# Nanobody replacements against a Bifidobacterium Gp53 family protein

The target was a Gp53 family protein from Bifidobacterium.

Target sequence: MRIELTVDVPPAHWVTENGPHGSHWALSRKRRALKELGYLRCLNGARGVHMAKAHVTAYVQYPSNNRADPTNAGPTAKPIIDGFTWAGLWLDDDSAHVLGPDFRREQGTTGVKGLHRIRFVVEDASAVAVGREA

Starting nanobody, numbered sequentially along the chain: EVQLVESGGGLVQAGGSLRLSCAASGFSIRYSILTWYRQAPGKEREWVAAINQVLYTDYADSVKGRFTISRDNSKNTVYLQMNSLKPEDTAVYYCNVKKLSLIEDDEYYWGQGTQVTVSS

In silico complex, binder last:
């Protein structure tokens, strides 16, 4: 089983390390908004779907043709994935049930200033016992 | 005050059954992942079984087919039915609650444990 959950992340919610200081209140608000976004996207795109064990790949699309490392999306992706957990996509997001996320760069730009997009590809990992790669 | 109280442990002969209960007070378990752990003397704490807020379950391989986790939200209680007990199931069994929240960080609570002893 394979599903895709695509999330548009406005600039106000994109989480980066912005130097030596940032308000914990602002970060906390971003994280809550991202968790709600993940929850609602999962309900709209995967209602009633449950995976006993899942592998997650996050394809990150940037608003520009910069050379950003897609792993810098980690702080943004984590609360979105917490939203999937809240929606019941898997039992829990621990390492026994969720592998990844693995980060890849999506081709092209989002075409909208400041907008990032993350396409979460979620694949059932419980059926890959034969031919499984580490 | 948040409190988790395990009960139902005891001494049982190999092949026997026990039913553990974990009653929560001070919050609702409705939006929680409920997990049983166990710890035998001299060993690390072992994950045994879990049930989430939408009633999906998982079990450690060592207990699959013998143990059944369930919940009753109206009684604010999680259960572990343990059948075909073996001496290696001897341990203190702990209830863990991961309280899920859409707007706050998740919170974790632990009970004090209940002793299960399986004699041969």
């Amino acid at each position: 089983m394979r599903i895709e959950l695509t999330v548009d992340v406005p600039p106000a919610h994109w989480v980066t390390e912005n130097g030596p200081h940032g308000s914990h209140w602002a970060l906390s608000r971003k994280r809550r908004a991202l968790k709600e976004l993940g929850y609602l996207r999962c309900l709209n795109g995967a209602r009633g779907v449950h995976m006993a064990k899942a592998h997650v790949t996050a394809y990150v699309q940037y608003p520009s043709n910069n050379r950003a490392d897609p792993t810098n999306a980690g702080p943004t992706a984590k609360p979105i994935i917490d939203g999937f957990t809240w929606a019941g996509l898997w039992l829990d997001d621990d390492s026994a049930h969720v592998l990844g996320p693995d980060f890849r760069r999506e081709q092209g730009t989002t075409g909208v200033k400041g907008l990032h997009r993350i396409r979460f590809v979620v694949e059932d990992a419980s059926a890959v016992a034969v031919g499984r790669e580490a | 005050e948040v409190q988790l109280v395990e009960s139902g442990g005891g001494l049982v002969q190999a092949g026997g059954s026990l039913r553990l209960s974990c009653a929560a007070s001070g919050f609702s378990i409705r939006y929680s992942i409920l997990t049983w752990y166990r710890q035998a003397p001299g060993k690390e704490r072992e994950w045994v079984a879990a049930i989430n807020q939408v009633l999906y379950t998982d079990y450690a391989d060592s207990v699959k087919g013998r143990f059944t986790i369930s919940r009753d939200n109206s009684k604010n209680t999680v259960y572990l039915q343990m059948n075909s007990l073996k001496p290696e199931d001897t341990a203190v069994y702990y209830c863990n609650v991961k309280k899920l929240s859409l707007i706050e960080d998740d919170e974790y609570y632990w009970g004090q444990g209940t002793q299960v002893t399986v004699s041969s």

Every structure and binding outcome described here came from computation rather than experiment.

## D to N at position 58, I to T at position 103

Benchmarked against the starting parent sequence, this candidate ranked lower for predicted binding. The binder's D58 had hydrogen-bonded to target H97, while its I103 only grazed target R32. The candidate could not be docked reliably, so I could only suspect that losing the carboxylate beside the histidine was to blame.

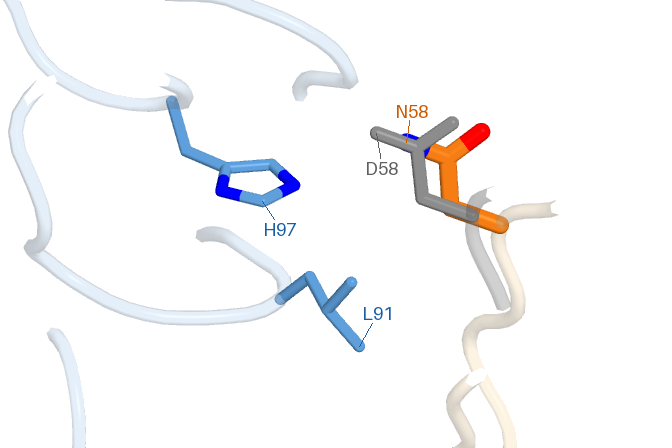
D to N at position 58 near target L91 and H97, with the old side chain gray, the new one orange and target residues blue. Throughout, dashed lines are the polar contacts of just the one model drawn; only those that persist from model to model count as bonds in the text.

## V to Q at position 54, D to Q at position 58

The two glutamines greatly worsened predicted binding. Binder V54 had sat at the edge of contact with target G88, and a longer, neutral amide now replaced the aspartate that bonded to target H97. No dependable complex emerged to distinguish their effects.

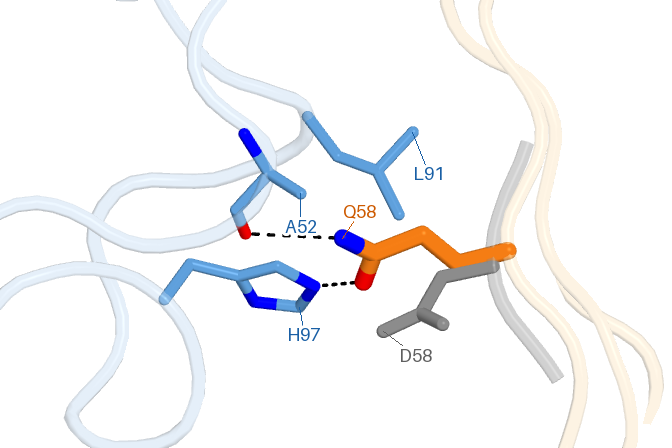
D to Q at position 58, with target A52, L91 and H97.

## V to I at position 54, K to R at position 98, E to T at position 104

With these replacements, the binder's modelled hold was essentially unchanged, and the parent sequence was retained. Binder I54 reached target G88, and T104 kept the main-chain hydrogen bond to target K35, which needs no particular side chain.

Binder R98 preserved the salt bridges to target D92 and D93 and added one to D82, but approached the target's positive K78. Binder D106 also came near target D82, so repulsion may have offset the gains, which included binder W47 settling against target H97.

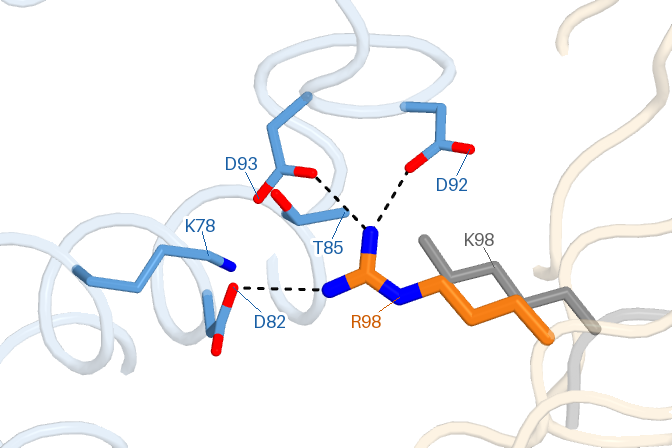
K to R at position 98, among target K78, D82, T85, D92 and D93.

## Y to W at position 31, I to F at position 33

With both larger aromatics in place, predicted binding was far weaker than for the parent sequence. Binder Y31 had rested against target W86, and binder I33 against target D92. Crowding was plausible, but there was no trustworthy pose in which to check it.

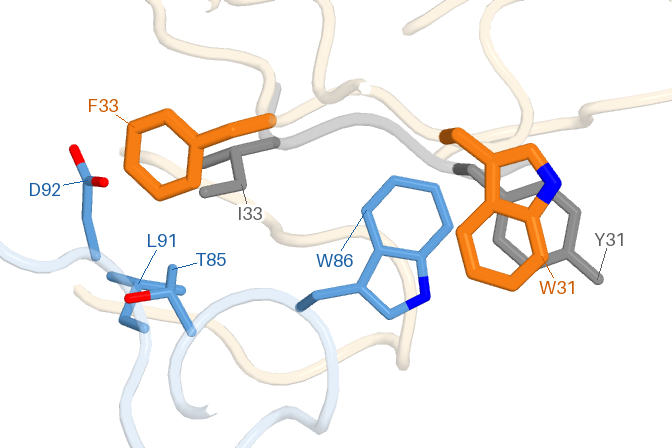
Y to W at position 31 and I to F at position 33, with target T85, W86, L91 and D92.

## Y to G at position 31, L to W at position 102

Compared with the parent sequence, this candidate ranked lower for computed binding. Both original residues had touched target W86, with binder L102 also lying against target K35 and Y39. Glycine removed a ring and tryptophan demanded more room, but the binder's placement was too uncertain to say which mattered.

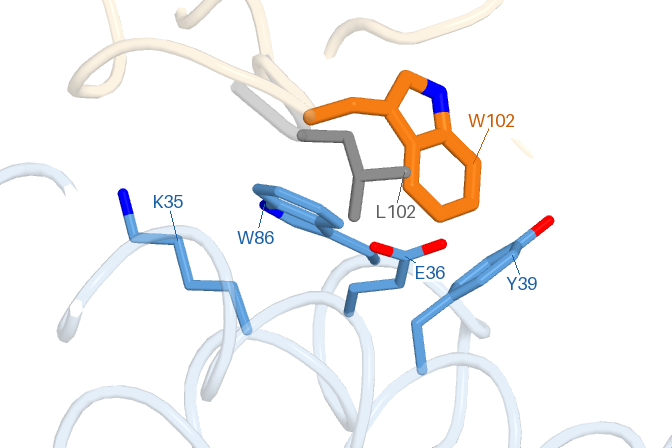
L to W at position 102, beside target K35, E36, Y39 and W86.

## I to V at position 33, Y to F at position 56, S to G at position 101

These small trims worsened predicted binding sharply and left no reliable pose. In the parent sequence, I33 met target D92, Y56 met target H50, and the S101 backbone bonded to target K35. Lost packing, the missing tyrosine hydroxyl or a floppier CDR3 loop could each have contributed.

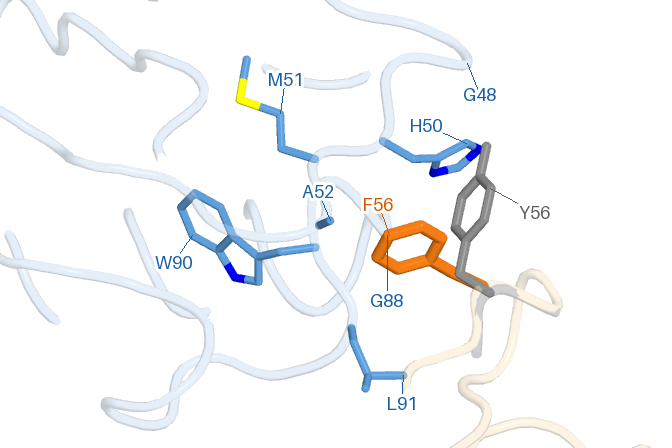
Y to F at position 56, with nearby target residues including H50, G88, W90 and L91.

## Y to N at position 31, A to K at position 50, Q to R at position 53

With this trio, the binder's predicted hold tightened. Binder A50 had touched only target L91, whereas K50 lay along target L91, D92 and H97 and formed salt bridges with D92 and D94. Lysine suited this acidic loop, offering a hydrocarbon stem for packing and a positive tip, and it seemed the likeliest contributor, although it was not tested alone.

Binder N31 still touched target W86. Binder R53 leaned on that tryptophan and kept the hydrogen bond to its backbone, but lost the one to target T85. Elsewhere, binder I103 gained packing against target R32, while binder N52 lost its bond to the target W90 backbone. All three replacements entered the parent sequence.

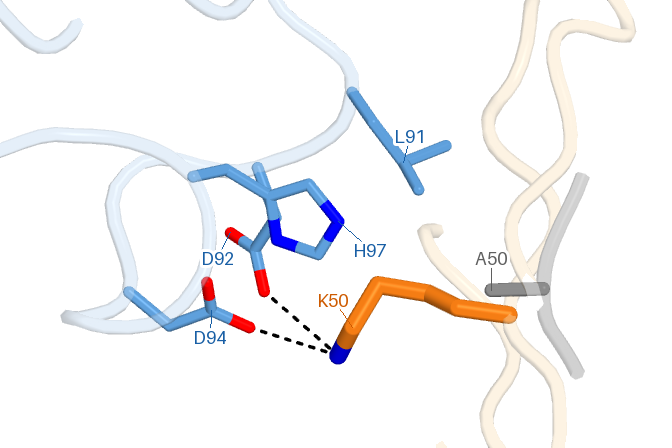
A to K at position 50, with target L91, D92, D94 and H97.

## I to V at position 51, Y to W at position 56, L to D at position 100

With these in place, modelled binding was weaker than for the new parent sequence. Binder position 51 remained marginal to target L91, and W56 still met target H50. Binder D100 stayed against target W86 and gained a salt bridge to target K35, but the binder's E104 backbone lost its bond to that lysine. The new ion pair may not have repaid the cost of putting a carboxylate against an aromatic ring.

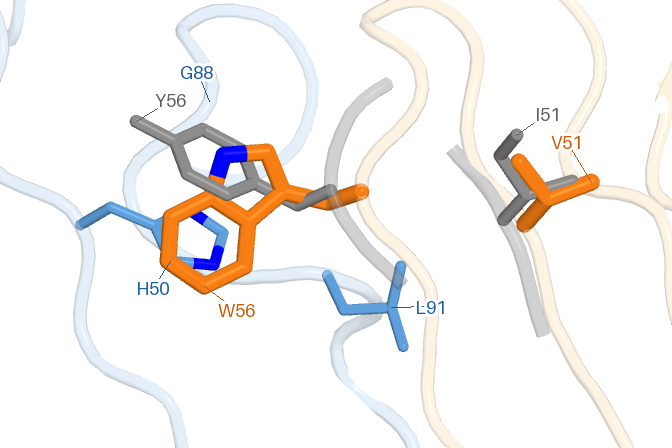
Y to W at position 56 and I to V at position 51, with target H50, G88 and L91.

## L to A at position 102, I to N at position 103, D to G at position 105

Set against the parent sequence, this candidate ranked far lower for predicted binding. Binder L102 had covered target K35, Y39 and W86, and binder I103 target R32, while D105 only skirted target R31 and K35. Stripping hydrophobic surface from CDR3 probably hurt, though no convincing complex remained to inspect.

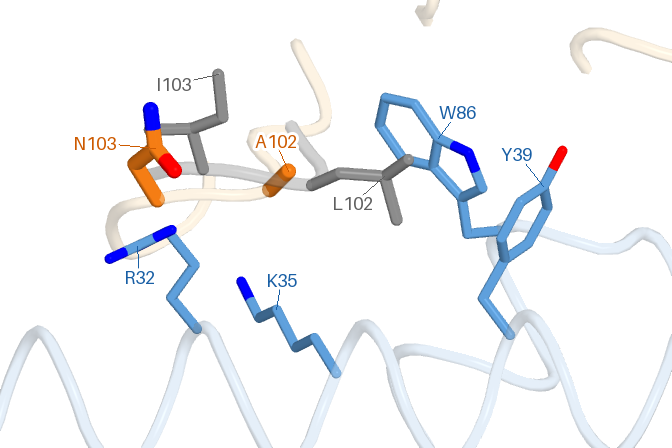
L to A at position 102 and I to N at position 103, with target R32, K35, Y39 and W86.

## R to Q at position 53, V to F at position 54

This pair improved predicted binding. Where valine had scarcely reached target G88, binder F54 packed against target A87 and G88, whose small size plausibly let a flat ring approach the main chain. Binder Q53 gave up packing against target W86 but bonded to the backbone of both T85 and W86, and binder N52 recovered its bond to target W90. Both replacements were carried forward, with their shares of the gain unresolved.

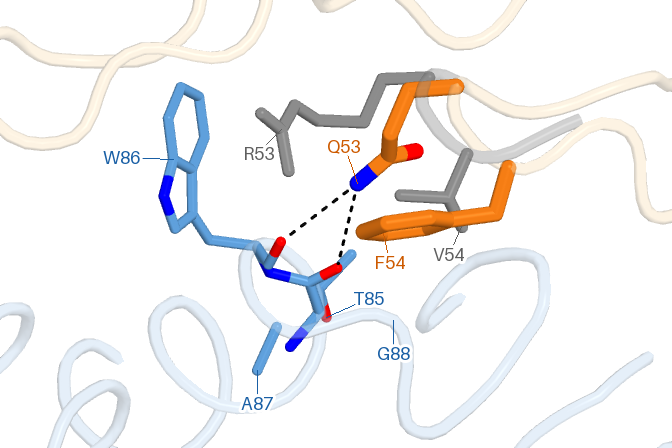
R to Q at position 53 and V to F at position 54, with target T85, W86, A87 and G88.

## I to H at position 33, Y to L at position 56

With these replacements, the computed hold loosened greatly, and the binder could not be placed with confidence. A polar ring replaced the isoleucine against target D92, and leucine replaced the ring against target H50. Either change of shape might have spoiled the fit.

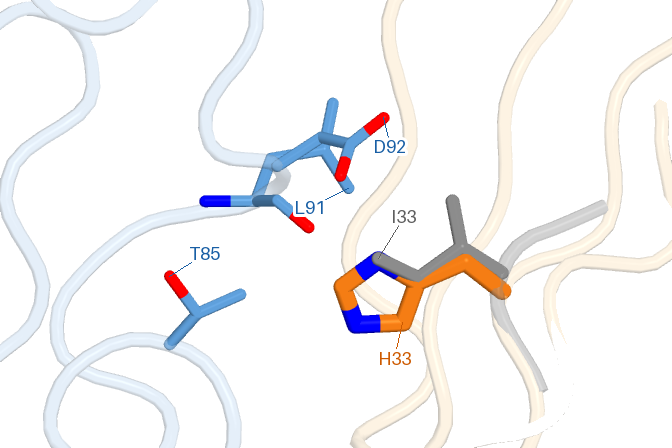
I to H at position 33, near target T85, L91 and D92.

## N to Y at position 31, K to A at position 50

With these starting residues back in place, predicted binding was far weaker than for the parent sequence. Binder Y31 still met target W86, but A50 hardly reached target L91, and the salt bridges to target D92 and D94 disappeared. Binder N52 also lost its bonds to the backbone of target W90 and L91. This strengthened the case for lysine, although position 31 had again changed alongside it.

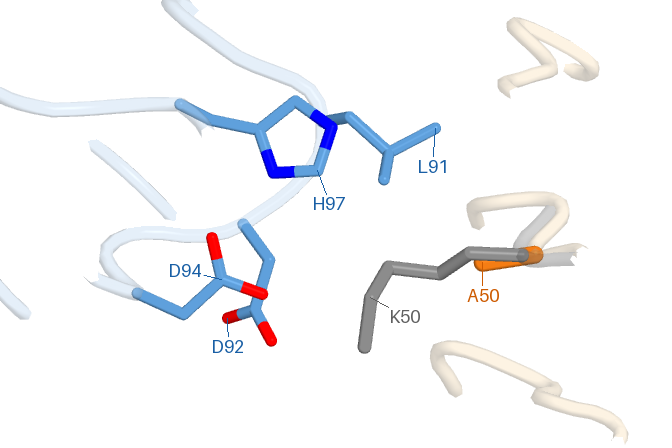
K to A at position 50, with target L91, D92, D94 and H97.

## N to F at position 31, F to V at position 54

Benchmarked against the parent sequence, this candidate ranked far lower for modelled binding. Binder F31 maintained contact with target W86, whereas V54 lost target A87 and merely brushed G88. The visible loss was at position 54, but a penalty for an aromatic at 31 could not be excluded.

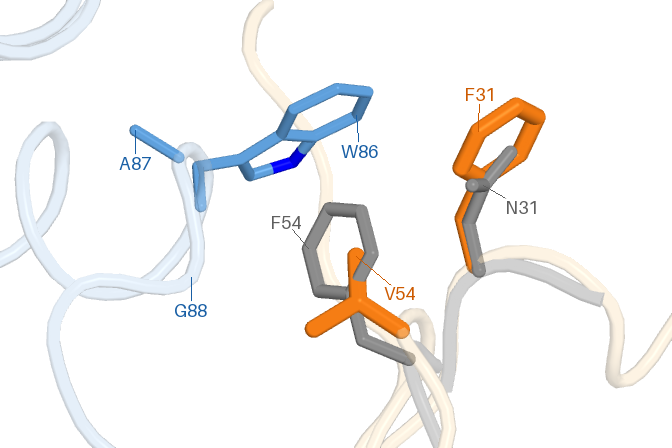
F to V at position 54 and N to F at position 31, with target W86, A87 and G88.

## S to A at position 101, L to Y at position 102

These neighbouring replacements worsened predicted binding severely. Binder A101 kept the main-chain bond to target K35. Binder Y102 still met target Y39 and W86, but exchanged leucine's packing against target K35 and E36 for a hydrogen bond to E36. Binder N52 also lost its bond to the target L91 backbone. I inferred that leucine fitted this helical surface better than a larger ring.

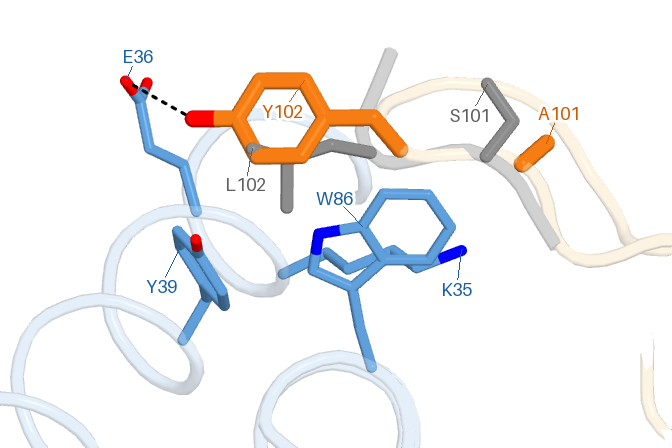
L to Y at position 102 and S to A at position 101, with target K35, E36, Y39 and W86.

## I to D at position 33, Y to F at position 56

With this pair, the predicted hold loosened drastically, and no credible pose was found. Binder I33 had lain against target D92, so an aspartate there would be expected to repel it. Losing the hydroxyl from binder Y56, beside target H50, may also have counted.

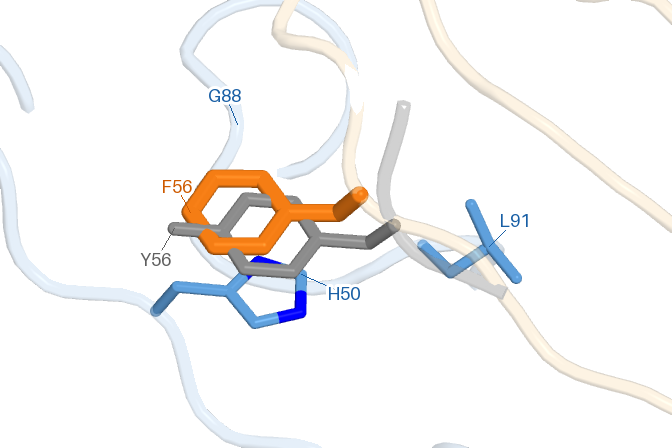
Y to F at position 56, with target H50, G88 and L91.

## F to A at position 54, D to N at position 58, I to Y at position 103

With all three in place, computed binding was far weaker than for the parent sequence. Binder A54 made no consistent contact where the ring had covered target A87 and G88. Binder N58 kept the hydrogen bond to target H97 but lost its packing, while binder Y103 still touched target R32 but lost the main-chain bond to it. Each site had given something up.

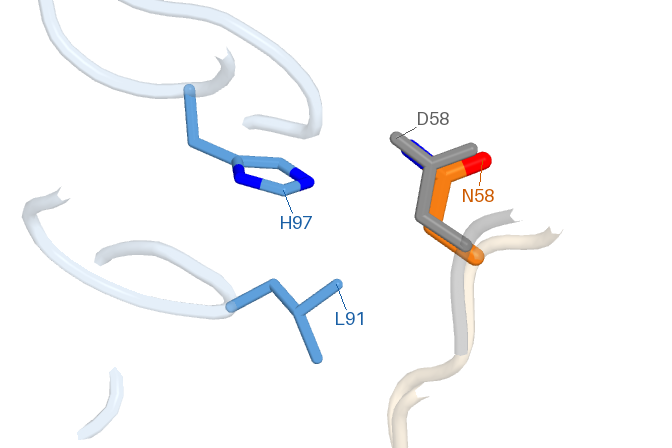
D to N at position 58, beside target L91 and H97.

## Y to F at position 56, L to Y at position 100

Relative to the parent sequence, this candidate ranked lower for predicted binding. Binder F56 still met target H50, and Y100 touched target K35 as well as W86. However, binder N31 left target W86, and binder N52 and Q53 lost their bonds to the backbone of target W90 and T85, respectively. The bulkier residue at 100 may have nudged the other loops out of place.

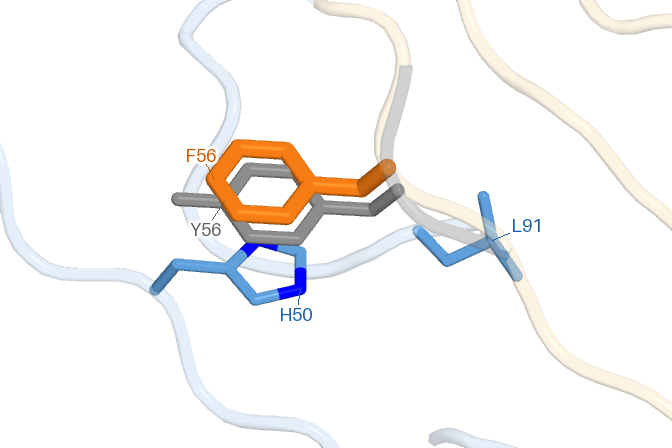
Y to F at position 56, with target H50 and L91.

## Q to R at position 53, I to E at position 103

This combination improved predicted binding, and both replacements were kept. Binder R53 again packed against target W86 and bonded to its backbone, while the bond to target T85 and that from binder N52 to target W90 disappeared. Binder E103 only brushed target R32, losing the earlier packing and main-chain bond.

The contacts did not readily explain the gain. Longer-range attraction between the glutamate and the target's basic R31, R32 and K35 was one possibility.

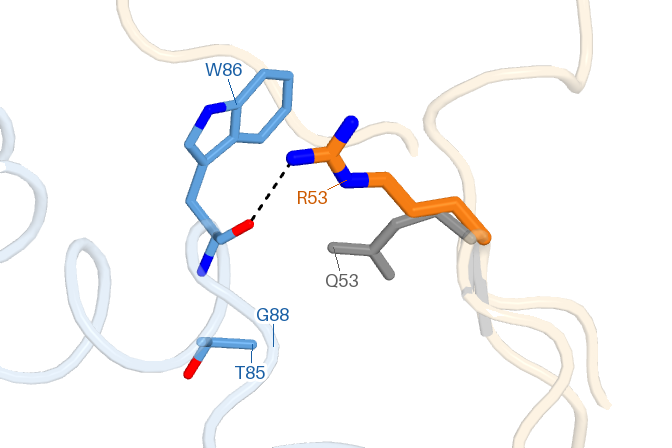
Q to R at position 53, with target T85, W86 and G88.

## The design carrying N31, K50, R53, F54 and E103

That last candidate was the best overall, ranking far above the start for predicted binding, with a confidently modelled interface.

Final sequence: EVQLVESGGGLVQAGGSLRLSCAASGFSIRNSILTWYRQAPGKEREWVAKINRFLYTDYADSVKGRFTISRDNSKNTVYLQMNSLKPEDTAVYYCNVKKLSLEEDDEYYWGQGTQVTVSS

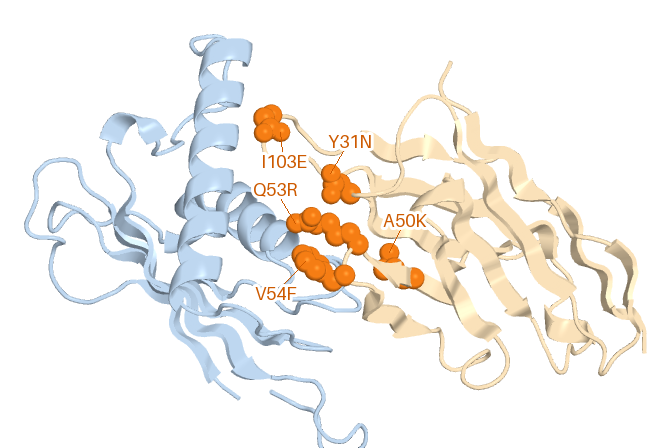
The whole final complex, with the target pale blue, the binder pale orange and side chains that differ from the start as orange spheres.

## What the predictions favored

The predictions favored positive side chains facing the target's acidic loop: binder K50 paired with target D92 and D94, and binder K98 with target D92 and D93. They also favored an aromatic at binder position 54 over target A87 and G88, and leucines at 100 and 102 against target W86. Acidic CDR3 residues appeared to suit the basic helix, with binder D105 and D106 finally pairing with target R31 and K35, respectively.

Around these, the best design kept the aliphatic I33 against target D92, Y56 against target H50, D58 bonded to target H97, and N52 bonded to the target backbone. Binder position 31 maintained contact with a small amide, and both glutamine and arginine at 53 appeared in improved candidates.

Because replacements always came in groups, these preferences remained inferences. The predictions argued against shrinking binder positions 50 or 54, enlarging or cutting back L102, putting aspartate or tyrosine at 100, neutralizing D58, or disturbing I33 and Y56. An added salt bridge or hydrogen bond did not ensure a predicted gain when existing contacts were lost or like charges were drawn together.